Student: The target is an Asp23 family protein from Nocardiopsaceae: MTGAGTDSVEDVTRRIADRLRGLPDVAALSAGRFGTVTTPVVGGRIEGVALRPDSVEVGVVVRYGRPLPQLAADLRAEIAPLARGRRIDVSIEDVVPPPEGART

The starting design is an 86-residue minibinder: GWTVEIEPLPDRPGWYRFIFREPGMKEPDIVEASREEVEDFVEHKTRLAEKIEEDARENPEMPEEYERLMDEQFGTMMPTLKRALQ

Modelled complex:
Amino acid sequence: MTGAGTDSVEDVTRRIADRLRGLPDVAALSAGRFGTVTTPVVGGRIEGVALRPDSVEVGVVVRYGRPLPQLAADLRAEIAPLARGRRIDVSIEDVVPPPEGART
Amino acid sequence: GWTVEIEPLPDRPGWYRFIFREPGMKEPDIVEASREEVEDFVEHKTRLAEKIEEDARENPEMPEEYERLMDEQFGTMMPTLKRALQ
Repeated sequence: MTGAGTDSVEDVTRRIADRLRGLPDVAALSAGRFGTVTTPVVGGRIEGVALRPDSVEVGVVVRYGRPLPQLAADLRAEIAPLARGRRIDVSIEDVVPPPEGART
Repeated sequence: GWTVEIEPLPDRPGWYRFIFREPGMKEPDIVEASREEVEDFVEHKTRLAEKIEEDARENPEMPEEYERLMDEQFGTMMPTLKRALQ
């Protein structure tokens, strides 16, 4: 019985972090300037995702190109299936230029 | 939602203690930062606001997305930080 009622906070958090890292608009995850967007796990912490009972906050460094309001909405939609009904709060921690020579 | 309290450190001039709390937390998150670090953060967030406002001006068809993003970035945190720096 996979996933149902057995997923740990660590597993959910890692899935969200991995999904975000795979998006072309996301240059990096970020715990924020004050280090508050994290989830403690065995052996350390996952930076850039703070998983809470009724919300999840994600901290990201994004590549500029699309309007930021649209980019944030797309990030929320991408991780919504993993958030399991939680409110998703996106914190944009920095905006960087797209990689030089990026295909578009 | 979370709250932040900011107090100067009495034994370190120019340094501040940030105390972050959320409902249900057993222990607060405590961070210490210099005034310069706090001022740099406020400046950085101000520049981010300007970028989001420019995007919204150039793309007026997404007002709900703009409002939500501004709330996420700037809700109550920035007024709290600005009051602490006065």

Where do they meet?

Tutor: The binder's first two helices lie against a target helix bearing Leu68, Pro69, Ala72 and Arg76, and a target strand running from Arg87 to Val95. The binder's sheet faces the target's loop residue Phe34, with target Arg52 nearby. All structures and changes in binding here are computed, not measured. Each step is compared with the baseline, the best design so far, and only a swap that improves on it is kept.

Student: What about asparagine in place of Asp55? This first-helix aspartate hydrogen-bonds to the target's Tyr64 and Leu68 backbone and touches its Pro67.

Tutor: The modelled interaction gets weaker. Asparagine bonds to the target backbone at Arg66 and Leu68 but loses Tyr64, which may prefer a carboxylate as its partner.

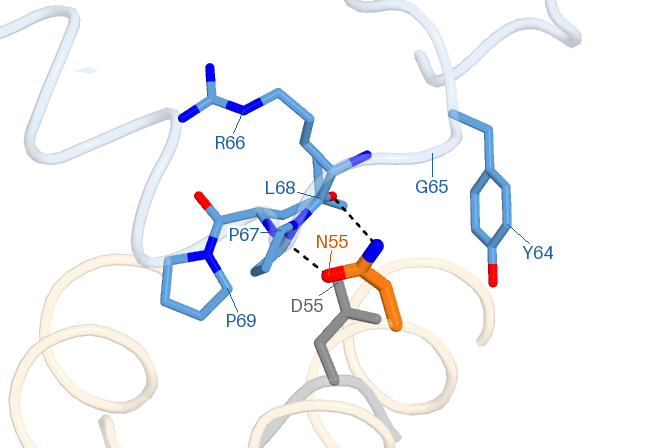
Asparagine (orange) in place of Asp55 (gray), with target residues in blue, including Tyr64, Arg66 and Leu68. These views use one predicted model apiece and draw its polar contacts as dashes; the description keeps to bonds found in a majority of the models.

Student: Leu69, in the binder's second helix, nestles among the target's Leu68, Pro69, Ala72 and Ile92. How does histidine in place of Leu69 fare?

Tutor: It is strongly disfavored by the calculation, and no reliable bound arrangement emerges. A rigid, polar ring probably fits badly in that hydrophobic patch.

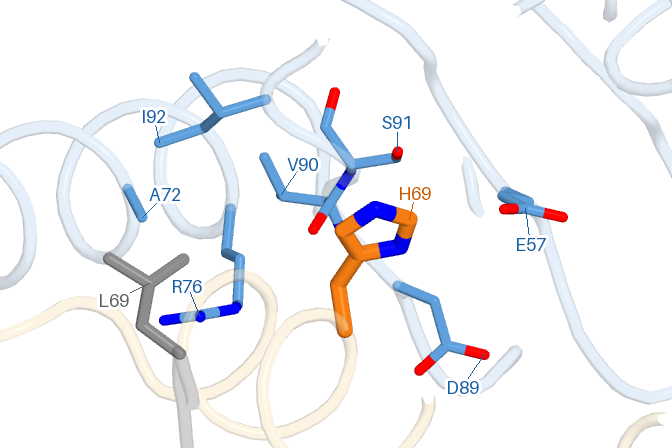
Histidine in place of Leu69, overlaid on the earlier pose near target Ala72, Val90 and Ile92.

Student: And asparagine in place of Phe20, a second-strand residue resting on target Phe34?

Tutor: That is predicted to be harmless. Asparagine only grazes the target's Phe34, Gly35 and Thr36, but new contacts elsewhere, including a salt bridge from binder Asp29 to target Arg45, may compensate.

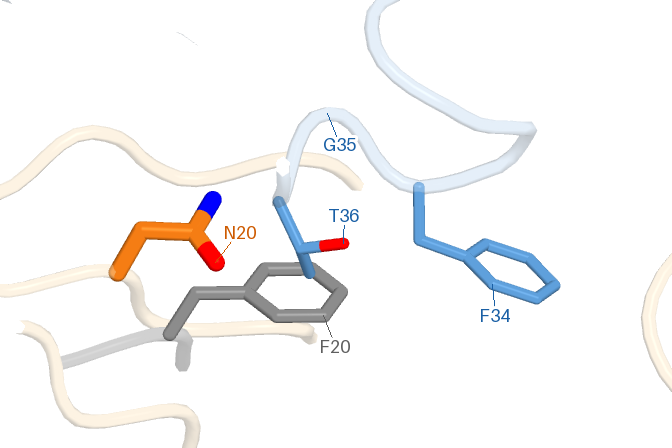
Asparagine in place of Phe20 near target Phe34, Gly35 and Thr36, with the old binder overlaid on the new pose.

Student: The binder's His44, in the first helix, bonds to the target's Glu93 backbone and touches its Asp94. What does arginine in place of His44 do?

Tutor: The modelled interaction hardly changes. Arginine only brushes target Glu93, so the histidine's hydrogen bond appears dispensable.

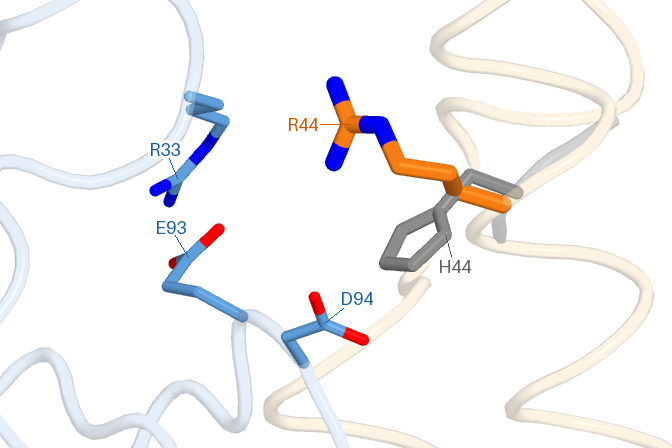
Arginine in place of His44, beside target Arg33, Glu93 and Asp94.

Student: What of leucine in place of Phe18, which sits on the second strand and just reaches target Phe34?

Tutor: The swap is predicted to be helpful, and Leu18 joins the baseline. Leucine makes fuller contact with that ring, perhaps because a smaller, branched side chain settles against it more easily.

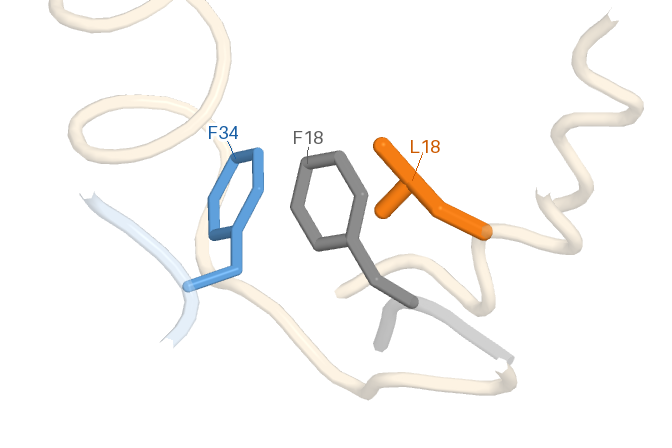
Leucine in place of Phe18, beside target Phe34.

Student: In a binder loop, Met25 leans on target Arg52. What happens with glutamine in place of Met25?

Tutor: The design is about as likely to bind, by the model. Glutamine lies against the same arginine, suggesting that this contact needs no methionine.

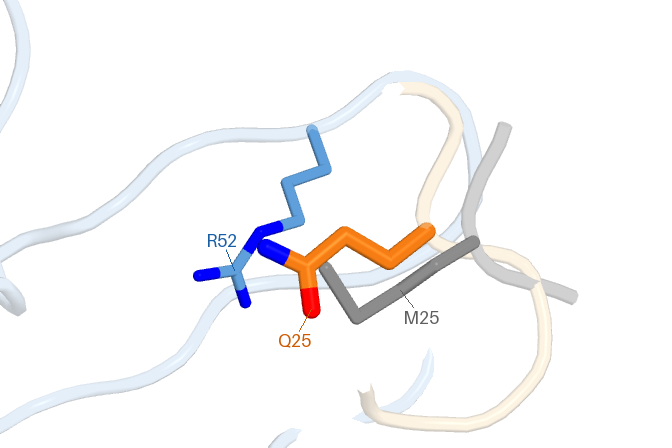
Glutamine in place of Met25, next to target Arg52.

Student: How about leucine in place of Glu65, which touches target Pro69 from the second helix?

Tutor: The calculation is indifferent. Leucine keeps that contact and adds the target's Gln70 and Ala73, but touching more residues brings no predicted gain.

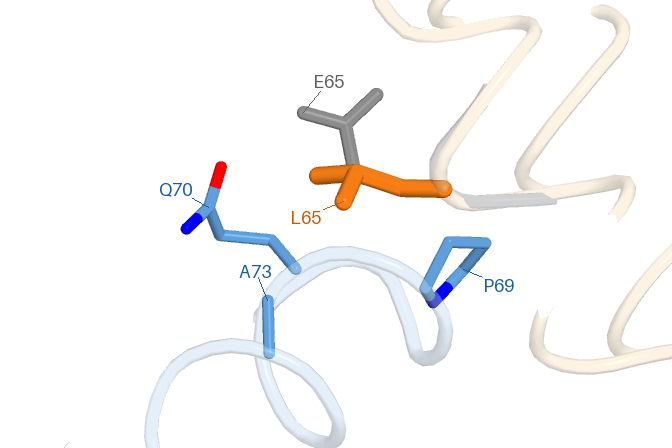
Leucine in place of Glu65, with target Pro69, Gln70 and Ala73.

Student: Asp29, on the binder's third strand, touches the target's Thr36 and forms a salt bridge with its Arg52, close to its Glu57. What about alanine in place of Asp29?

Tutor: Predicted binding stays about level. Alanine retains only the threonine contact, so losing an attraction may be offset by relieving a repulsion.

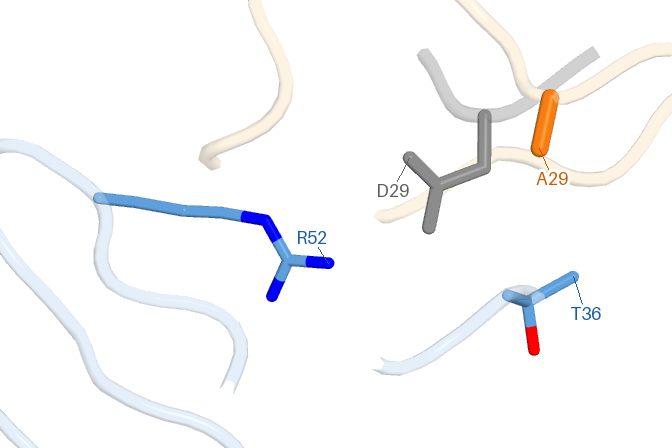
Alanine in place of Asp29, near target Thr36 and Arg52.

Student: On the same strand, what about phenylalanine in place of Val31, another neighbor of target Phe34?

Tutor: This design is less likely to bind, by the model. The ring reaches both Phe34 and Thr36 of the target, but its bulk may disturb how the sheet sits against that loop.

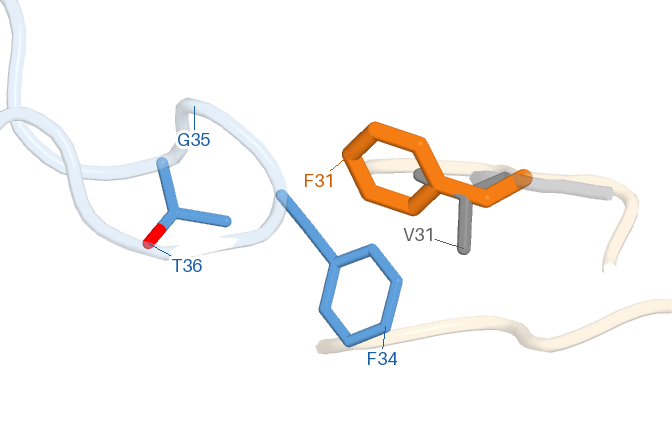
Phenylalanine in place of Val31 near target Phe34 and Thr36, with the old binder overlaid on the new pose.

Student: The binder's Arg68, in the second helix, lies against the target's like-charged Arg76 and bonds to its Ile88 backbone. What comes of lysine in place of Arg68?

Tutor: It is predicted to be harmless. Lysine stays against target Arg76 without the backbone bond, which therefore seems to contribute little.

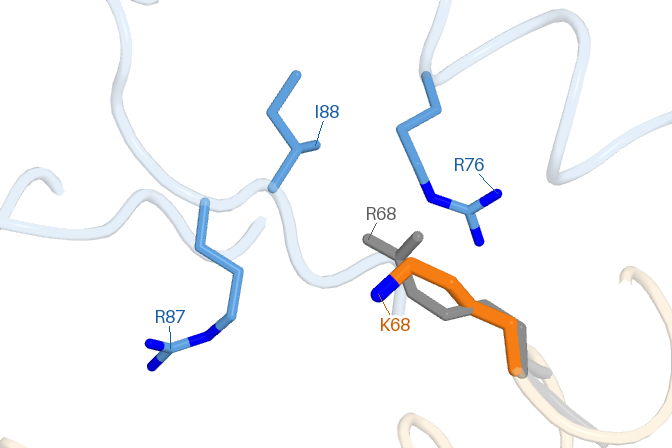
Lysine in place of Arg68, with target Arg76, Arg87 and Ile88.

Student: And methionine in place of Glu72? That second-helix glutamate pairs with the target's Arg76 and touches its Val90 and negatively charged Asp89.

Tutor: The calculation disfavors it. Methionine keeps only the aspartate contact, and binder Leu48 slips off target Ile92. The lost salt bridge probably outweighs any relief from repulsion.

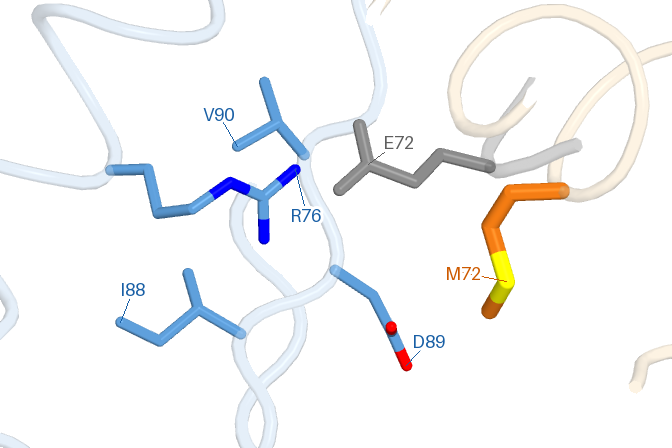
Methionine in place of Glu72, near target Arg76, Asp89 and Val90.

Student: What does proline in place of Leu48 do? The leucine meets target Ile92 from the first helix.

Tutor: The design is far less likely to bind, by the model, and cannot be placed on the target with confidence. Proline lacks the backbone hydrogen a helix needs, so it likely distorts the helix as well as removing a hydrophobic contact.

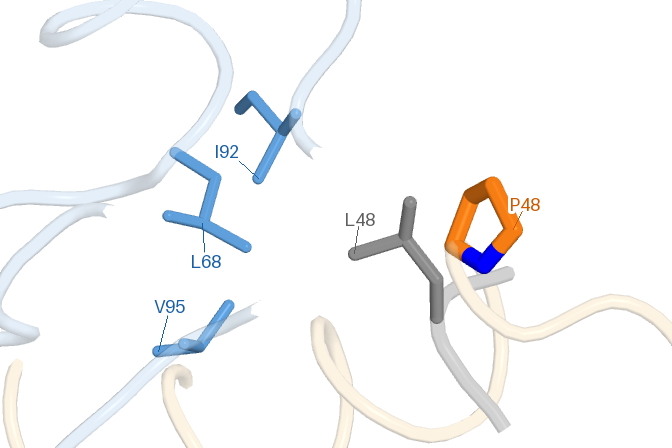
Proline in place of Leu48, overlaid on the earlier pose near target Leu68, Ile92 and Val95.

Student: How about asparagine in place of Gly24, a loop residue that skims target Asp54?

Tutor: The modelled interaction is much the same. Asparagine makes only glancing contact with target Arg87, apparently too little to matter.

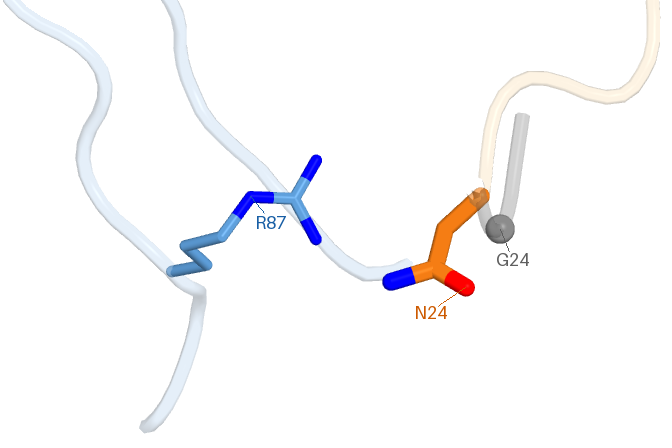
Asparagine in place of Gly24, near target Arg87.

Student: Back at the target's patch of Leu68, Pro69, Ala72 and Ile92, what about methionine in place of Leu69, which touches them all?

Tutor: That is predicted to be harmful. Methionine touches the same residues, so its contacts don't explain the result. Given the histidine result too, leucine's compact, branched, nonpolar shape may be what fits.

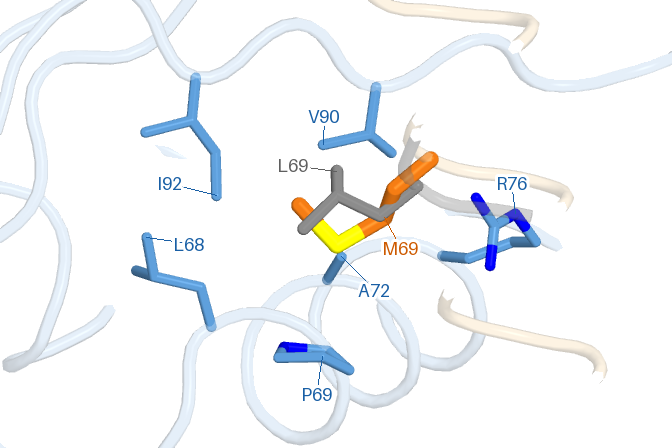
Methionine in place of Leu69, among target Leu68, Pro69, Ala72 and Ile92.

Student: Met78, in the binder's third helix, has no consistent contact with the target. What happens with leucine in place of Met78?

Tutor: The modelled interaction gets stronger, and Leu78 enters the baseline. Leucine has no consistent target contact either. Elsewhere, binder Lys45 gains a salt bridge with target Glu93, and binder Arg68 leaves target Arg76. The effect is presumably indirect, perhaps through the binder's own packing.

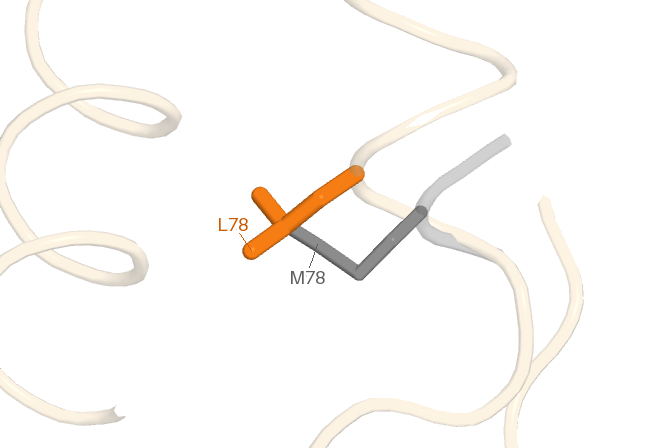
Leucine in place of Met78, with no target residue close enough to draw.

Student: In this baseline, the binder's loop residue Glu22 sits near the target's like-charged Asp89. What about arginine in place of Glu22?

Tutor: It is favored by the calculation, so Arg22 is carried forward. Arginine lies against that aspartate and forms a salt bridge with it. Turning repulsion into attraction is the likely benefit.

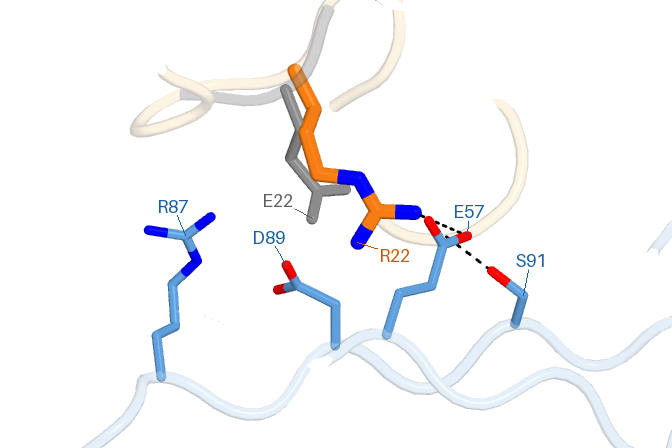
Arginine in place of Glu22, with target Glu57, Arg87, Asp89 and Ser91.

Student: And aspartate in place of Thr76, a third-helix residue with no lasting target contact?

Tutor: The swap is predicted to be neutral. Aspartate finds no steady partner on the target either, which probably explains why.

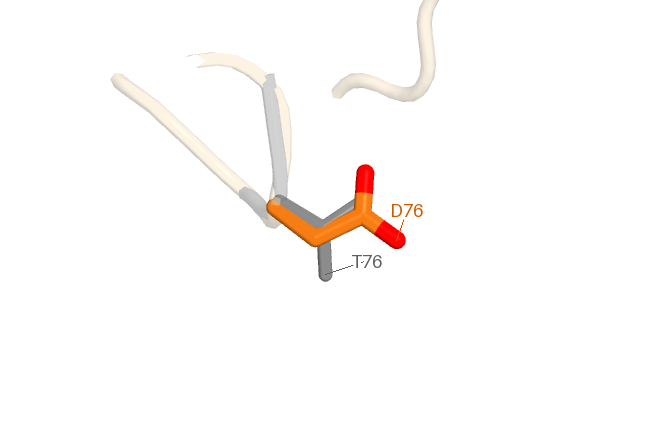
Aspartate in place of Thr76, with no target residue near enough to show.

Student: What about phenylalanine in place of Tyr66, which rests on target Pro69 from the second helix?

Tutor: The modelled interaction gets weaker. Phenylalanine scarcely reaches the proline, and the salt bridge from binder Lys45 to target Glu93 disappears. The hydroxyl may help position the ring, though the contacts show no target partner for it.

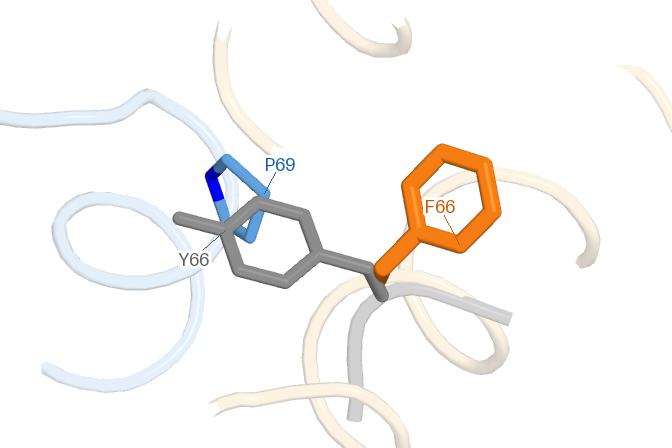
Phenylalanine in place of Tyr66 near target Pro69, with the old binder overlaid on the new pose.

Student: Which design comes out best overall?

Tutor: The one carrying Leu18, Arg22 and Leu78. Its interface is confidently predicted, and by the model it is far more likely to bind than the starting design: GWTVEIEPLPDRPGWYRLIFRRPGMKEPDIVEASREEVEDFVEHKTRLAEKIEEDARENPEMPEEYERLMDEQFGTMLPTLKRALQ

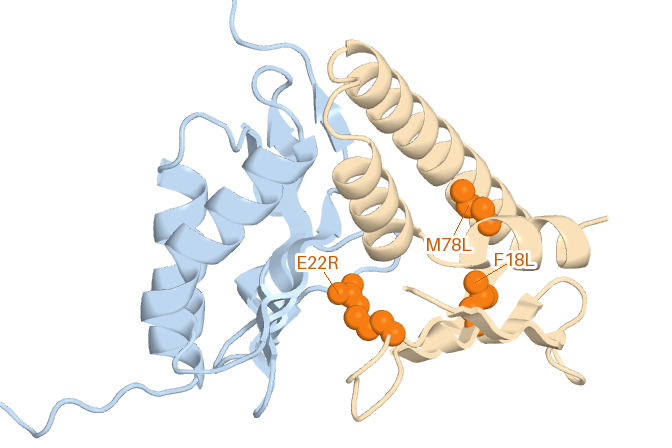
The whole final complex, with the target pale blue, the binder pale orange and the side chains that differ from the start as orange spheres.

Student: So what does this target want from a binder?

Tutor: The predictions favor two intact helices presenting nonpolar side chains to the target's Leu68, Pro69 and Ile92, notably the binder's Leu48, Leu69 and Tyr66. Around them, they favor aspartate at binder position 55, by the target's Leu68 backbone, glutamate at 72 for target Arg76, and arginine at 22 for target Asp89. Binder Gln73 also bonds to the target strand's backbone, though no swap tests it.

Facing target Phe34, they favor modest aliphatic residues, leucine at binder position 18 and valine at 31, over phenylalanine. Away from the interface, they prefer leucine to methionine at 78. Binder positions 20, 24, 25, 29, 44, 65, 68 and 76 tolerate the swaps tried.

The predictions argue most strongly against proline at 48 and histidine at 69. They also disfavor methionine at 69, the uncharged replacements at 55 and 72, and removing the hydroxyl at 66.